# Side-chain swaps in a nanobody against Clostridium CutC

The target is the copper homeostasis protein CutC homolog from Clostridium.

Target sequence: MTIFEACVGNYNEAVLAAEKGANRIELCDNLMEDGTTPSYGTIKKTVEKLDIPVRVIIRPRGGNFTYTKEELEIMKYDVQLCKDLGDHGVVIGAIKDAKLDKEII

Starting nanobody, numbered sequentially along the chain: QVQLVESGGGSVQPGESLRLSCQASGRAVSKLFMAWYRQAPGKQRELVARIYNKGLITYGDSAWGRFTISRDNTRNTVYLQMTSLNVEDTAVYYCNGQERSEDLSLPEENYWGRGTQVTVSS

The predicted pose of the binder on its target:
Amino acid sequence: MTIFEACVGNYNEAVLAAEKGANRIELCDNLMEDGTTPSYGTIKKTVEKLDIPVRVIIRPRGGNFTYTKEELEIMKYDVQLCKDLGDHGVVIGAIKDAKLDKEII
Amino acid sequence: QVQLVESGGGSVQPGESLRLSCQASGRAVSKLFMAWYRQAPGKQRELVARIYNKGLITYGDSAWGRFTISRDNTRNTVYLQMTSLNVEDTAVYYCNGQERSEDLSLPEENYWGRGTQVTVSS
């Protein structure tokens, strides 16, 4: 049996991937840019709809992975918003230097 | 047709390192979201690491800090560098490619290799 984690770019793709048997969702916006932070409404609606874990990508923009102090602060706010959603299976992925950064989480 | 062929598996002792390779054909690895999954005996297959088109990397829950995914577009190959291996890392490791849809309403497709065995034992 395979645990499949689907990369998706919006709510509708998340629902479709779950219907097709995905076991976890890696939720992004702007997949053409490798993914950016989805809107809060997208995150909230997705975690309320799905009964499988949702990993939310926290990344303030496309382009390079070298963020300014201001952009890191934006990421911190977005991390806090996801934490405030609580125990609905949200797993936060924050990006620094092209890698997931546990220090920001 | 897309084919993914893993290599580099083997038996090692705890604390040692291995590098896995995934050679792709029939599709450029730069056009796919490439990933490594693993399946330990009696366990479900789980994500280890994923690399996106422009180099963003995400890791599965158990691989953070010890494993590094990388990609060489000229060799059409994706790598998994594993360090500080322990017995819990014993598994078959699978290369995976997920299609990137230009129409984000379309279902995504996956390609799988046959896997390469990694065994960590004293």
């Amino acid at each position: 049996m395979t645990i499949f984690e689907a990369c998706v770019g919006n709510y509708n793709e998340a629902v479709l991937a779950a219907e097709k048997g995905a076991n976890r969702i890696e939720l992004c916006d702007n997949l053409m840019e490798d993914g950016t932070t989805p809107s809060y409404g997208t995150i909230k609606k997705t975690v309320e709809k799905l009964d499988i874990p949702v990993r939310v990508i926290i990344r303030p923009r496309g382009g390079n992975f070298t963020y300014t102090k201001e952009e890191l602060e934006i990421m911190k706010y977005d991390v806090q918003l996801c934490k405030d959603l609580g125990d609905h299976g949200v797993v936060i992925g924050a990006i620094k230097d092209a890698k997931l950064d546990k220090e920001i989480i | 047709q897309v084919q993914l062929v893993e290599s580099g598996g083997g038996s090692v002792q705890p604390g040692e390192s291995l590098r896995l390779s995934c050679q792709a054909s029939g599709r450029a690895v730069s056009k796919l979201f490439m990933a490594w999954y693993r399946q330990a005996p009696g366990k479900q297959r789980e994500l280890v690491a994923r690399i996106y088109n422009k180099g963003l990397i995400t890791y599965g829950d158990s691989a953070w800090g010890r494993f590094t995914i990388s990609r060489d577009n000229t060799r059409n190959t994706v790598y998994l560098q594993m360090t500080s291996l322990n017995v819990e890392d014993t598994a078959v490791y699978y290369c995976n490619g997920q299609e990137r849809s230009e129409d984000l309403s379309l279902p995504e497709e996956n390609y799988w290799g046959r896997g390469t065995q990694v065994t960590v034992s004293s």

All structures here are predicted, and the binding outcomes are computed from their interfaces rather than measured.

## Trial 1: I57L/L104Q

Applied to the starting nanobody, I57L/L104Q is predicted to be neutral. In CDR2, I57 only grazes target I95, whereas L57 forms a backbone-to-backbone hydrogen bond with target A94. In CDR3, L104 rests against target E13, while Q104 instead touches and hydrogen-bonds to target N12. The new bonds bring no net gain, and the starting sequence remains the working design.

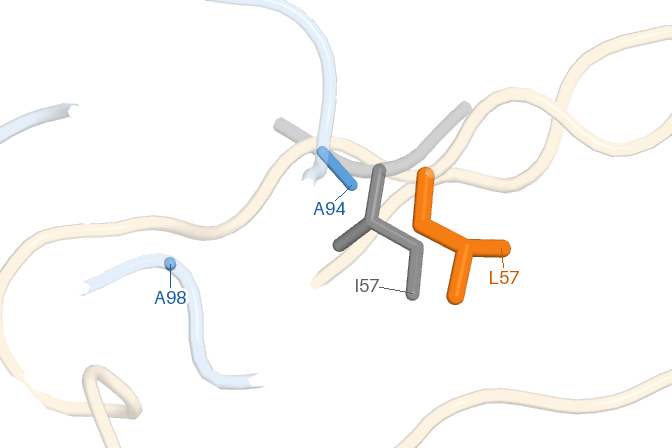
I57L near target A94 and A98, with the old side chain in gray, the new one in orange and target residues in blue. Here and below, any dashes link polar atoms that lie close in one sampled model; some don't hold up in repeat predictions, and the text doesn't count them.

## Trial 2: G55R/I57S/P107I

The G55R/I57S/P107I combination is predicted to be strongly deleterious. Beforehand, the backbone of binder G55 hydrogen-bonds to target D34, while I57 and P107 lightly brush target I95 and K20, respectively. The variant cannot be placed reliably on the target, so its contacts are unknown and no single swap can be blamed.

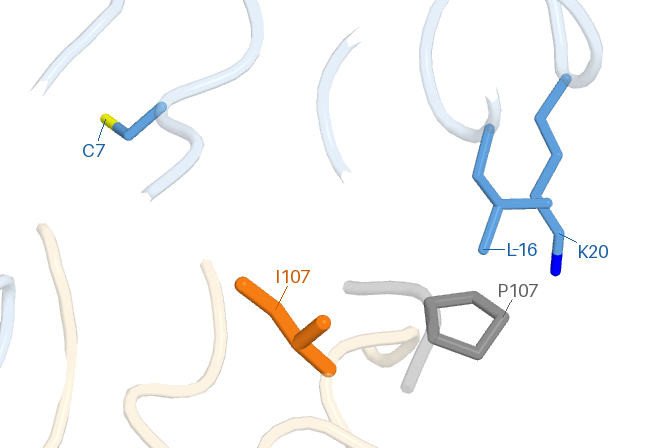
P107I near target C7, L16 and K20, with the variant overlaid on the working design's pose.

## Trial 3: K54I/G55F

For K54I/G55F, the predicted effect is strongly deleterious. Binder K54 forms a salt bridge with target E33, and the backbones of both K54 and G55 hydrogen-bond to target D34. No dependable binding mode emerges after the swaps. Isoleucine cannot keep the salt bridge, and two hydrophobic side chains may suit this acidic loop poorly.

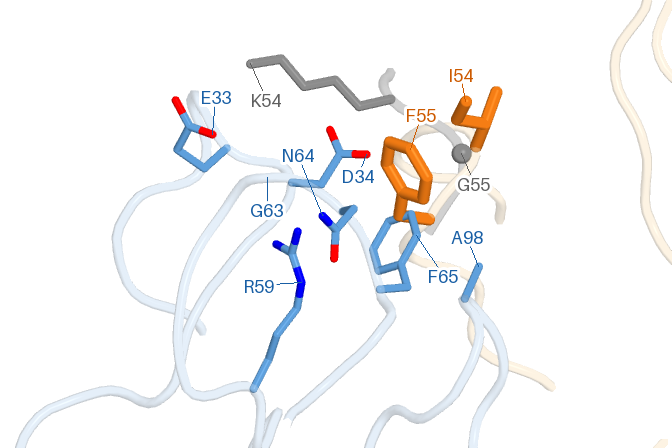
K54I/G55F overlaid on the working design's pose, near target E33, D34, R59 and F65.

## Trial 4: I57T/L104G/E108Y

I57T/L104G/E108Y is predicted to be strongly beneficial and becomes the working design. Binder E108 has no stable partner, but Y108 lies against L16 and A17 on a target helix, a nonpolar patch that plausibly suits a ring better than a carboxylate. T57 gains a backbone-to-backbone hydrogen bond with target A94, and G104 gives up leucine's contact with target E13.

Elsewhere, binder R50 gains a salt bridge with target E5 and W112 meets target F4, while T58 loses its hydrogen bond to target E26 and W64 leaves target D101. The A94 bond also appears in neutral trial 1, which points toward tyrosine as the main contributor, although no swap is isolated.

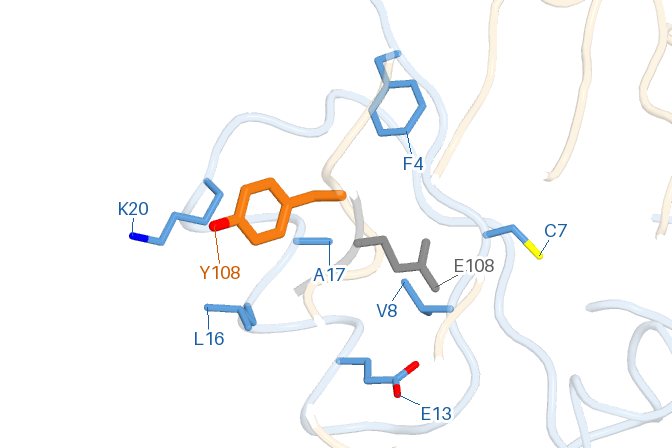
E108Y among target F4, E13, L16, A17 and K20.

## Trial 5: N53L/Y108E

Combining a CDR2 swap with a reversion, N53L/Y108E is predicted to be strongly deleterious. Binder L53 keeps asparagine's backbone hydrogen bond to target D34, but E108 loses tyrosine's contacts with target L16 and A17.

The pose shifts, separating binder R50 from target E5 and Q98 from target C7. Binder T58 and W64 recover their starting contacts, and D61 forms a salt bridge with target R55, without making up the loss. The result fits an important role for Y108, though N53L may contribute.

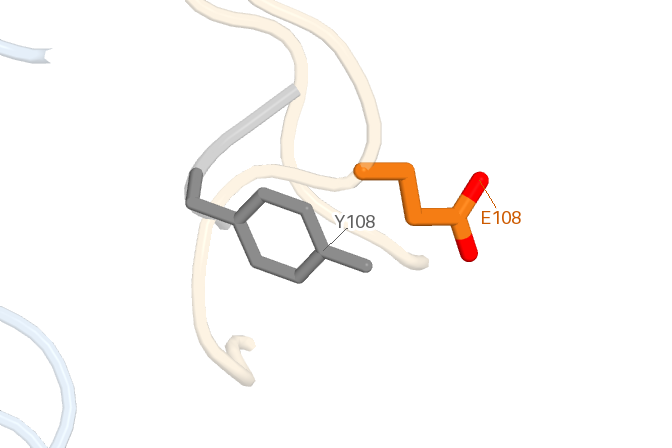
Y108E, with the earlier binder overlaid on the new pose and no target residue near enough to draw.

## Trial 6: N53P/N110T

The pair N53P/N110T is predicted to be beneficial, and both swaps enter the working design. Binder P53 loses asparagine's backbone hydrogen bond and only skims target D34, while T110 contacts target F4 as N110 does. Elsewhere, binder R100 gains a salt bridge with target E13. The contacts at the swapped positions do not explain the gain, though proline may help by stiffening CDR2.

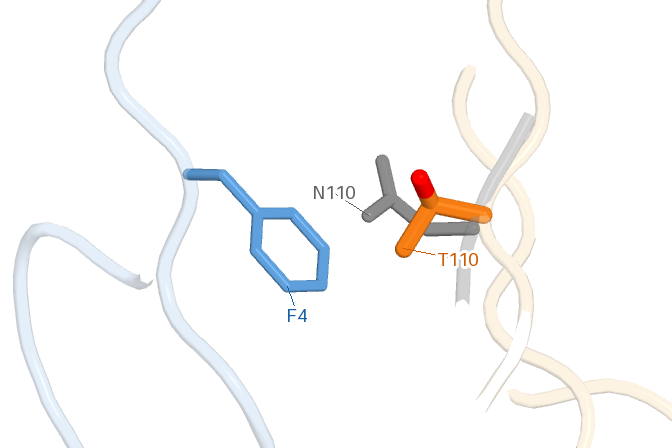
N110T beside target F4.

## Trial 7: G55Y/Y108I/T110L

Together, G55Y/Y108I/T110L are predicted to be deleterious. Binder Y55 retains the backbone hydrogen bond to target D34, adds one to the backbone of target G63, and leans on target G63 and F65. L110 still meets target F4. However, Y108 spans target F4, A6 and A17 in the working design, and I108 reaches only A17. That reduced coverage may outweigh the additions in CDR2.

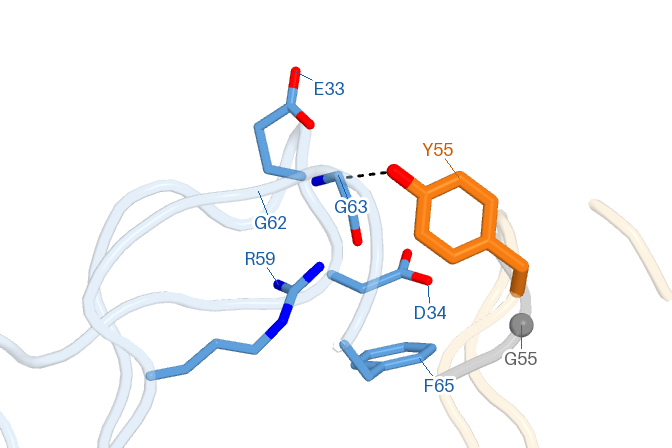
G55Y near target D34, R59, G63 and F65.

## Trial 8: F33Y/Y52R/T58N

A strongly deleterious effect is predicted for F33Y/Y52R/T58N. In the working design, F33 of CDR1 sits against target C7 and L31, Y52 hydrogen-bonds to target E26 and touches D34, and T58 meets target V91. All three replacements are more polar, which could disrupt this packing, but the variant's placement is too uncertain to tell.

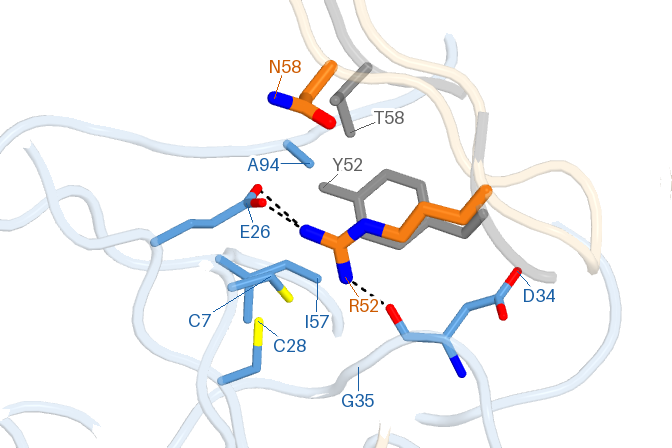
Y52R/T58N with target C7, E26, D34 and A94.

## Trial 9: R50P/Y59W/R100K

R50P/Y59W/R100K is predicted to be highly deleterious and yields no trustworthy pose. Binder R50 forms salt bridges with target E5 and E26 and hydrogen-bonds to the E5 backbone. Proline can supply none of these side-chain interactions and may also distort the binder's strand. The other swaps alter Y59, which scarcely reaches target A94, and R100, which pairs with target E13 and touches L31. Lysine keeps that positive charge, making R50P the likeliest cause.

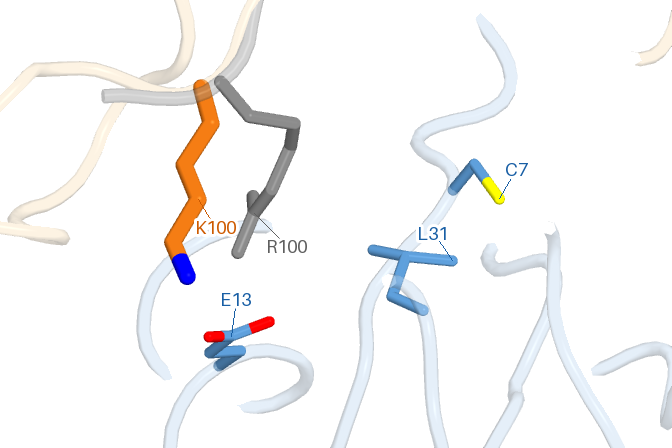
R100K near target C7, E13 and L31, with the variant superimposed on the working design's pose.

## Trial 10: Y52R/R100Y

The swaps Y52R/R100Y are predicted to be strongly deleterious. Binder R52 replaces tyrosine's hydrogen bond and packing at target E26 with a salt bridge, and it stays against target D34 while bonding to its backbone. Y100 keeps contact with target L31 but loses the E13 salt bridge. Binder K54 gains contact with target M32, and R50 loses its salt bridge with target E5. A second arginine so near R50 may disturb its pairing, despite the attractive charge match with the target.

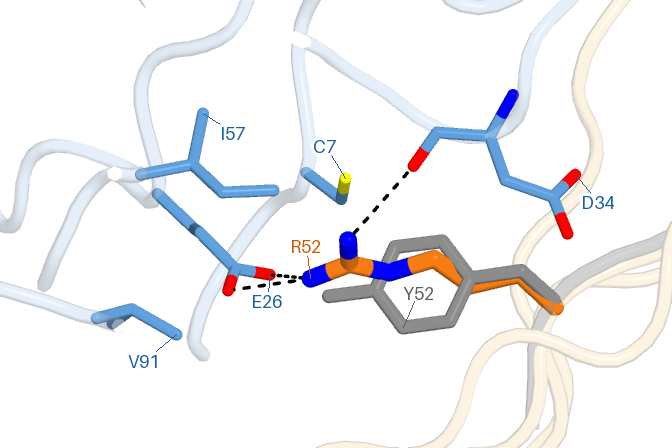
Y52R beside target C7, E26 and D34.

## Trial 11: T58S/R100M

With T58S/R100M, the predicted outcome is neutral, so the working design stands. Binder T58 rests on target V91, whereas the smaller S58 only brushes target V91, I92 and G93. M100 gives up the salt bridge with target E13 and lies along target L31 and M32. That bridge therefore seems dispensable, at least when nonpolar contact replaces it.

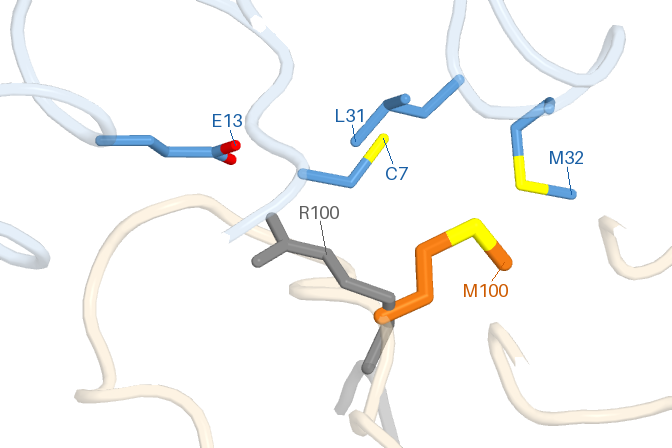
R100M with target E13, L31 and M32.

## Trial 12: K54P/L106V/Y108E

The triple swap K54P/L106V/Y108E is predicted to be severely deleterious. It removes the binder lysine that pairs with target E33 and the ring that covers target F4, A6 and A17, whereas L106 has only a marginal contact with target L16 to lose. The variant has no reliable pose. Changes at binder positions 54 and 108 also accompany losses in trials 3 and 5, respectively, so either could be responsible.

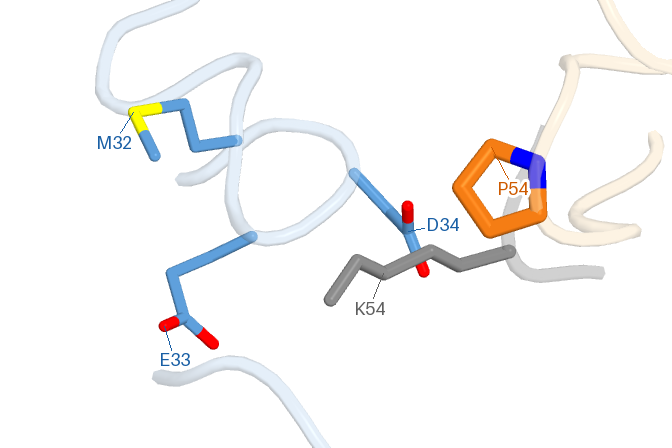
K54P beside target M32, E33 and D34.

## Trial 13: L56K/R100W

Introducing L56K/R100W is predicted to be strongly deleterious. Binder L56 nestles among target D34, R59 and F65, with a backbone hydrogen bond to D34, while R100 engages target E13 and L31. Lysine would bring a positive charge near target R59, and tryptophan cannot form the E13 salt bridge. These explanations remain tentative because the variant's position on the target is unresolved.

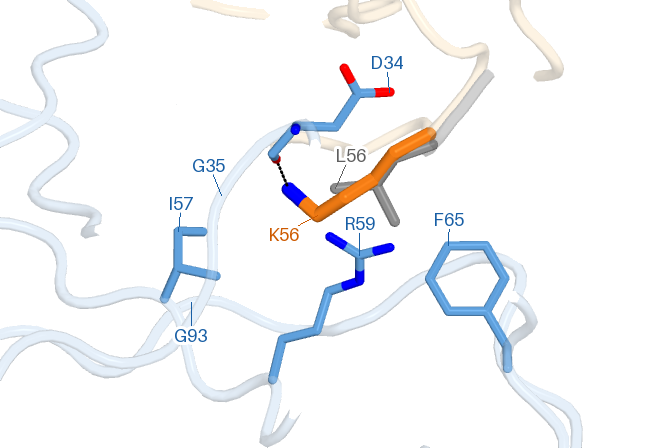
L56K among target D34, R59 and F65.

## Trial 14: Y52L/Y59V

The prediction for Y52L/Y59V is strongly deleterious. Binder L52 still touches target D34 but loses tyrosine's hydrogen bond and packing at target E26. V59, like Y59, hardly reaches target A94. Binder K54 gains packing against target E33, but R50 loses its bridge to target E5 and Q98 its packing against target C7. Since contacts at position 59 change little, Y52L is the more plausible cause.

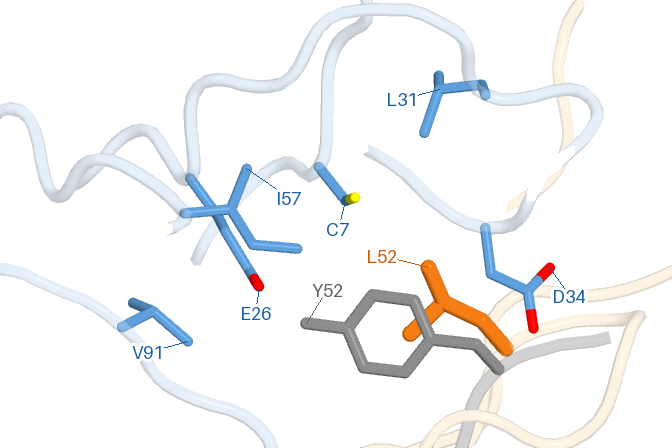
Y52L near target C7, E26, L31 and D34.

## Trial 15: L56G/R100W

L56G/R100W is predicted to be highly deleterious. Binder G56 preserves the backbone hydrogen bond to target D34 but has no side chain to fill the space between target D34, R59 and F65. W100 touches target E13 without a salt bridge and leaves L31, and binder P107 loses contact with target K20. Lost leucine packing is a reasonable explanation, but both trials that substitute lysine or glycine also carry R100W, so the effects cannot be separated.

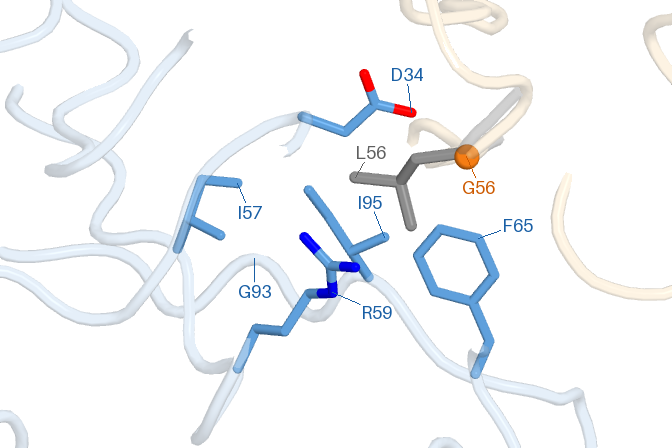
L56G with target D34, R59, F65 and G93.

## Trial 16: R50F/N96Q/Y108F

As a set, R50F/N96Q/Y108F is predicted to be strongly deleterious. Binder F50 lies against target E5 and C7 but forfeits arginine's salt bridges and hydrogen bond. F108 keeps target A6 and A17 while losing F4, and position 96 remains at the fringe of target F4.

Binder Y52, K54 and L56 pick up contacts with target C7, M32 and G93, respectively, while Q98 loses its packing against C7. Leaving target E5 and E26 without their positive partner is probably the largest cost.

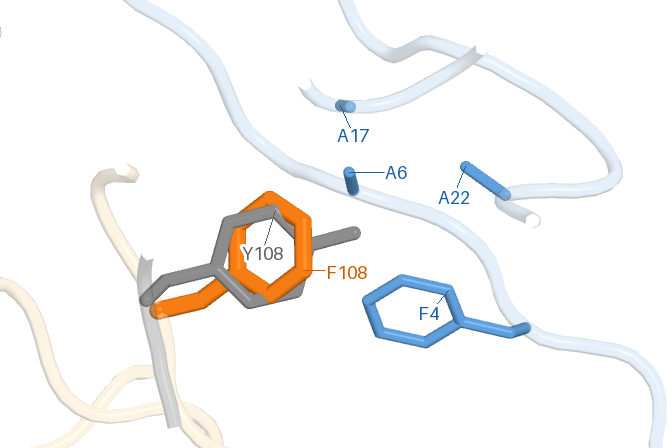
Y108F among target F4, A6, A17 and A22.

## Trial 17: R50Y/L56I/Y59G

The CDR2 swaps R50Y/L56I/Y59G are predicted to be severely deleterious, and no credible pose results. Tyrosine removes the binder charge facing target E5 and E26. Isoleucine reshapes the side chain lodged against target D34, R59 and F65, and glycine may loosen the backbone where Y59 skims target A94. Their shares are unknown, but the outcome agrees with the other trials that replace R50.

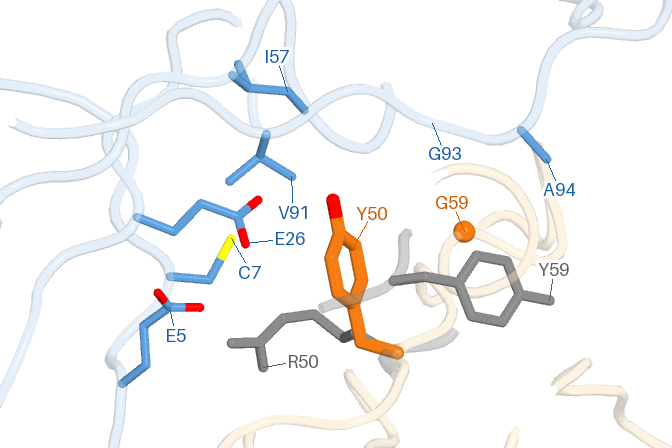
R50Y/Y59G overlaid on the working design's pose, near target E5, C7, E26 and A94.

## Trial 18: T58F/N96L/T110L

T58F/N96L/T110L is predicted to be strongly deleterious. Binder F58 and L110 keep their predecessors' contacts with target V91 and F4, and L96 meets target F4 more fully than asparagine does. Binder W64 gains contact with target A98, while Y52 loses its packing against target E26 and P107 leaves target K20. The swapped residues' own contacts do not explain so large a loss, although their added bulk may displace neighbors.

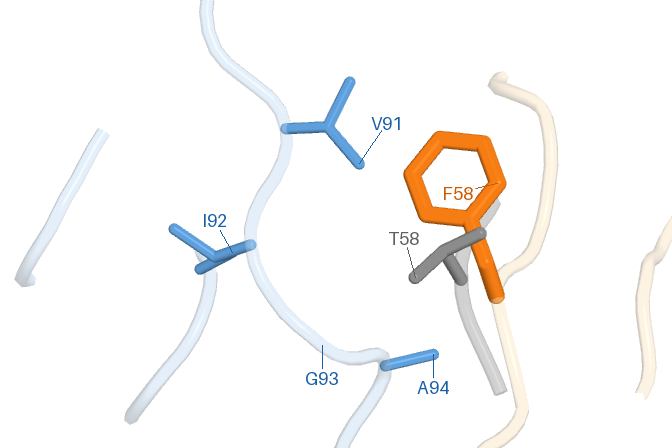
T58F beside target V91, I92, G93 and A94.

## The best design and what the predictions favor

The best design is the working design from trial 6, carrying N53P/I57T/L104G/E108Y/N110T. Together these swaps are predicted to be strongly beneficial relative to the start, with moderate confidence in the modelled interface.

Final sequence: QVQLVESGGGSVQPGESLRLSCQASGRAVSKLFMAWYRQAPGKQRELVARIYPKGLTTYGDSAWGRFTISRDNTRNTVYLQMTSLNVEDTAVYYCNGQERSEDGSLPYETYWGRGTQVTVSS

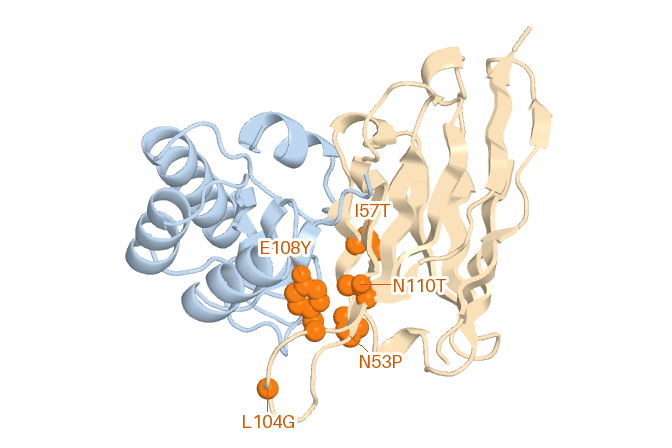
The final complex, with the target in pale blue, the binder in pale orange and side chains that differ from the start as orange spheres.

Every trial changes several residues, so preferences at single positions are inferences. In CDR2, the predictions favor a close match to the target's acidic residues: arginine at 50 for target E5 and E26, tyrosine at 52 for target E26, and lysine at 54 for target E33. Leucine at 56 fits against target D34, R59 and F65, while the binder backbone from 54 to 56 hydrogen-bonds to D34. Proline at 53 and threonine at 57 are compatible with this arrangement.

In CDR3, the predictions favor tyrosine at 108 over the nonpolar patch of target F4, A6 and A17, with threonine at 110 beside F4. Binder position 104 appears tolerant, and 100 accepts arginine or methionine. Binder F33, Q98 and the framework residues Y37, Q44, R45, W64 and W112 also contact the target, but their preferences are largely untested.

The predictions disfavor designs that remove the positive charge at binder position 50 or 54, replace Y52 or L56, or return glutamate to 108. They also favor small residues at 55 and 58, since every variant with a bulky side chain there fares worse, even when it gains contacts.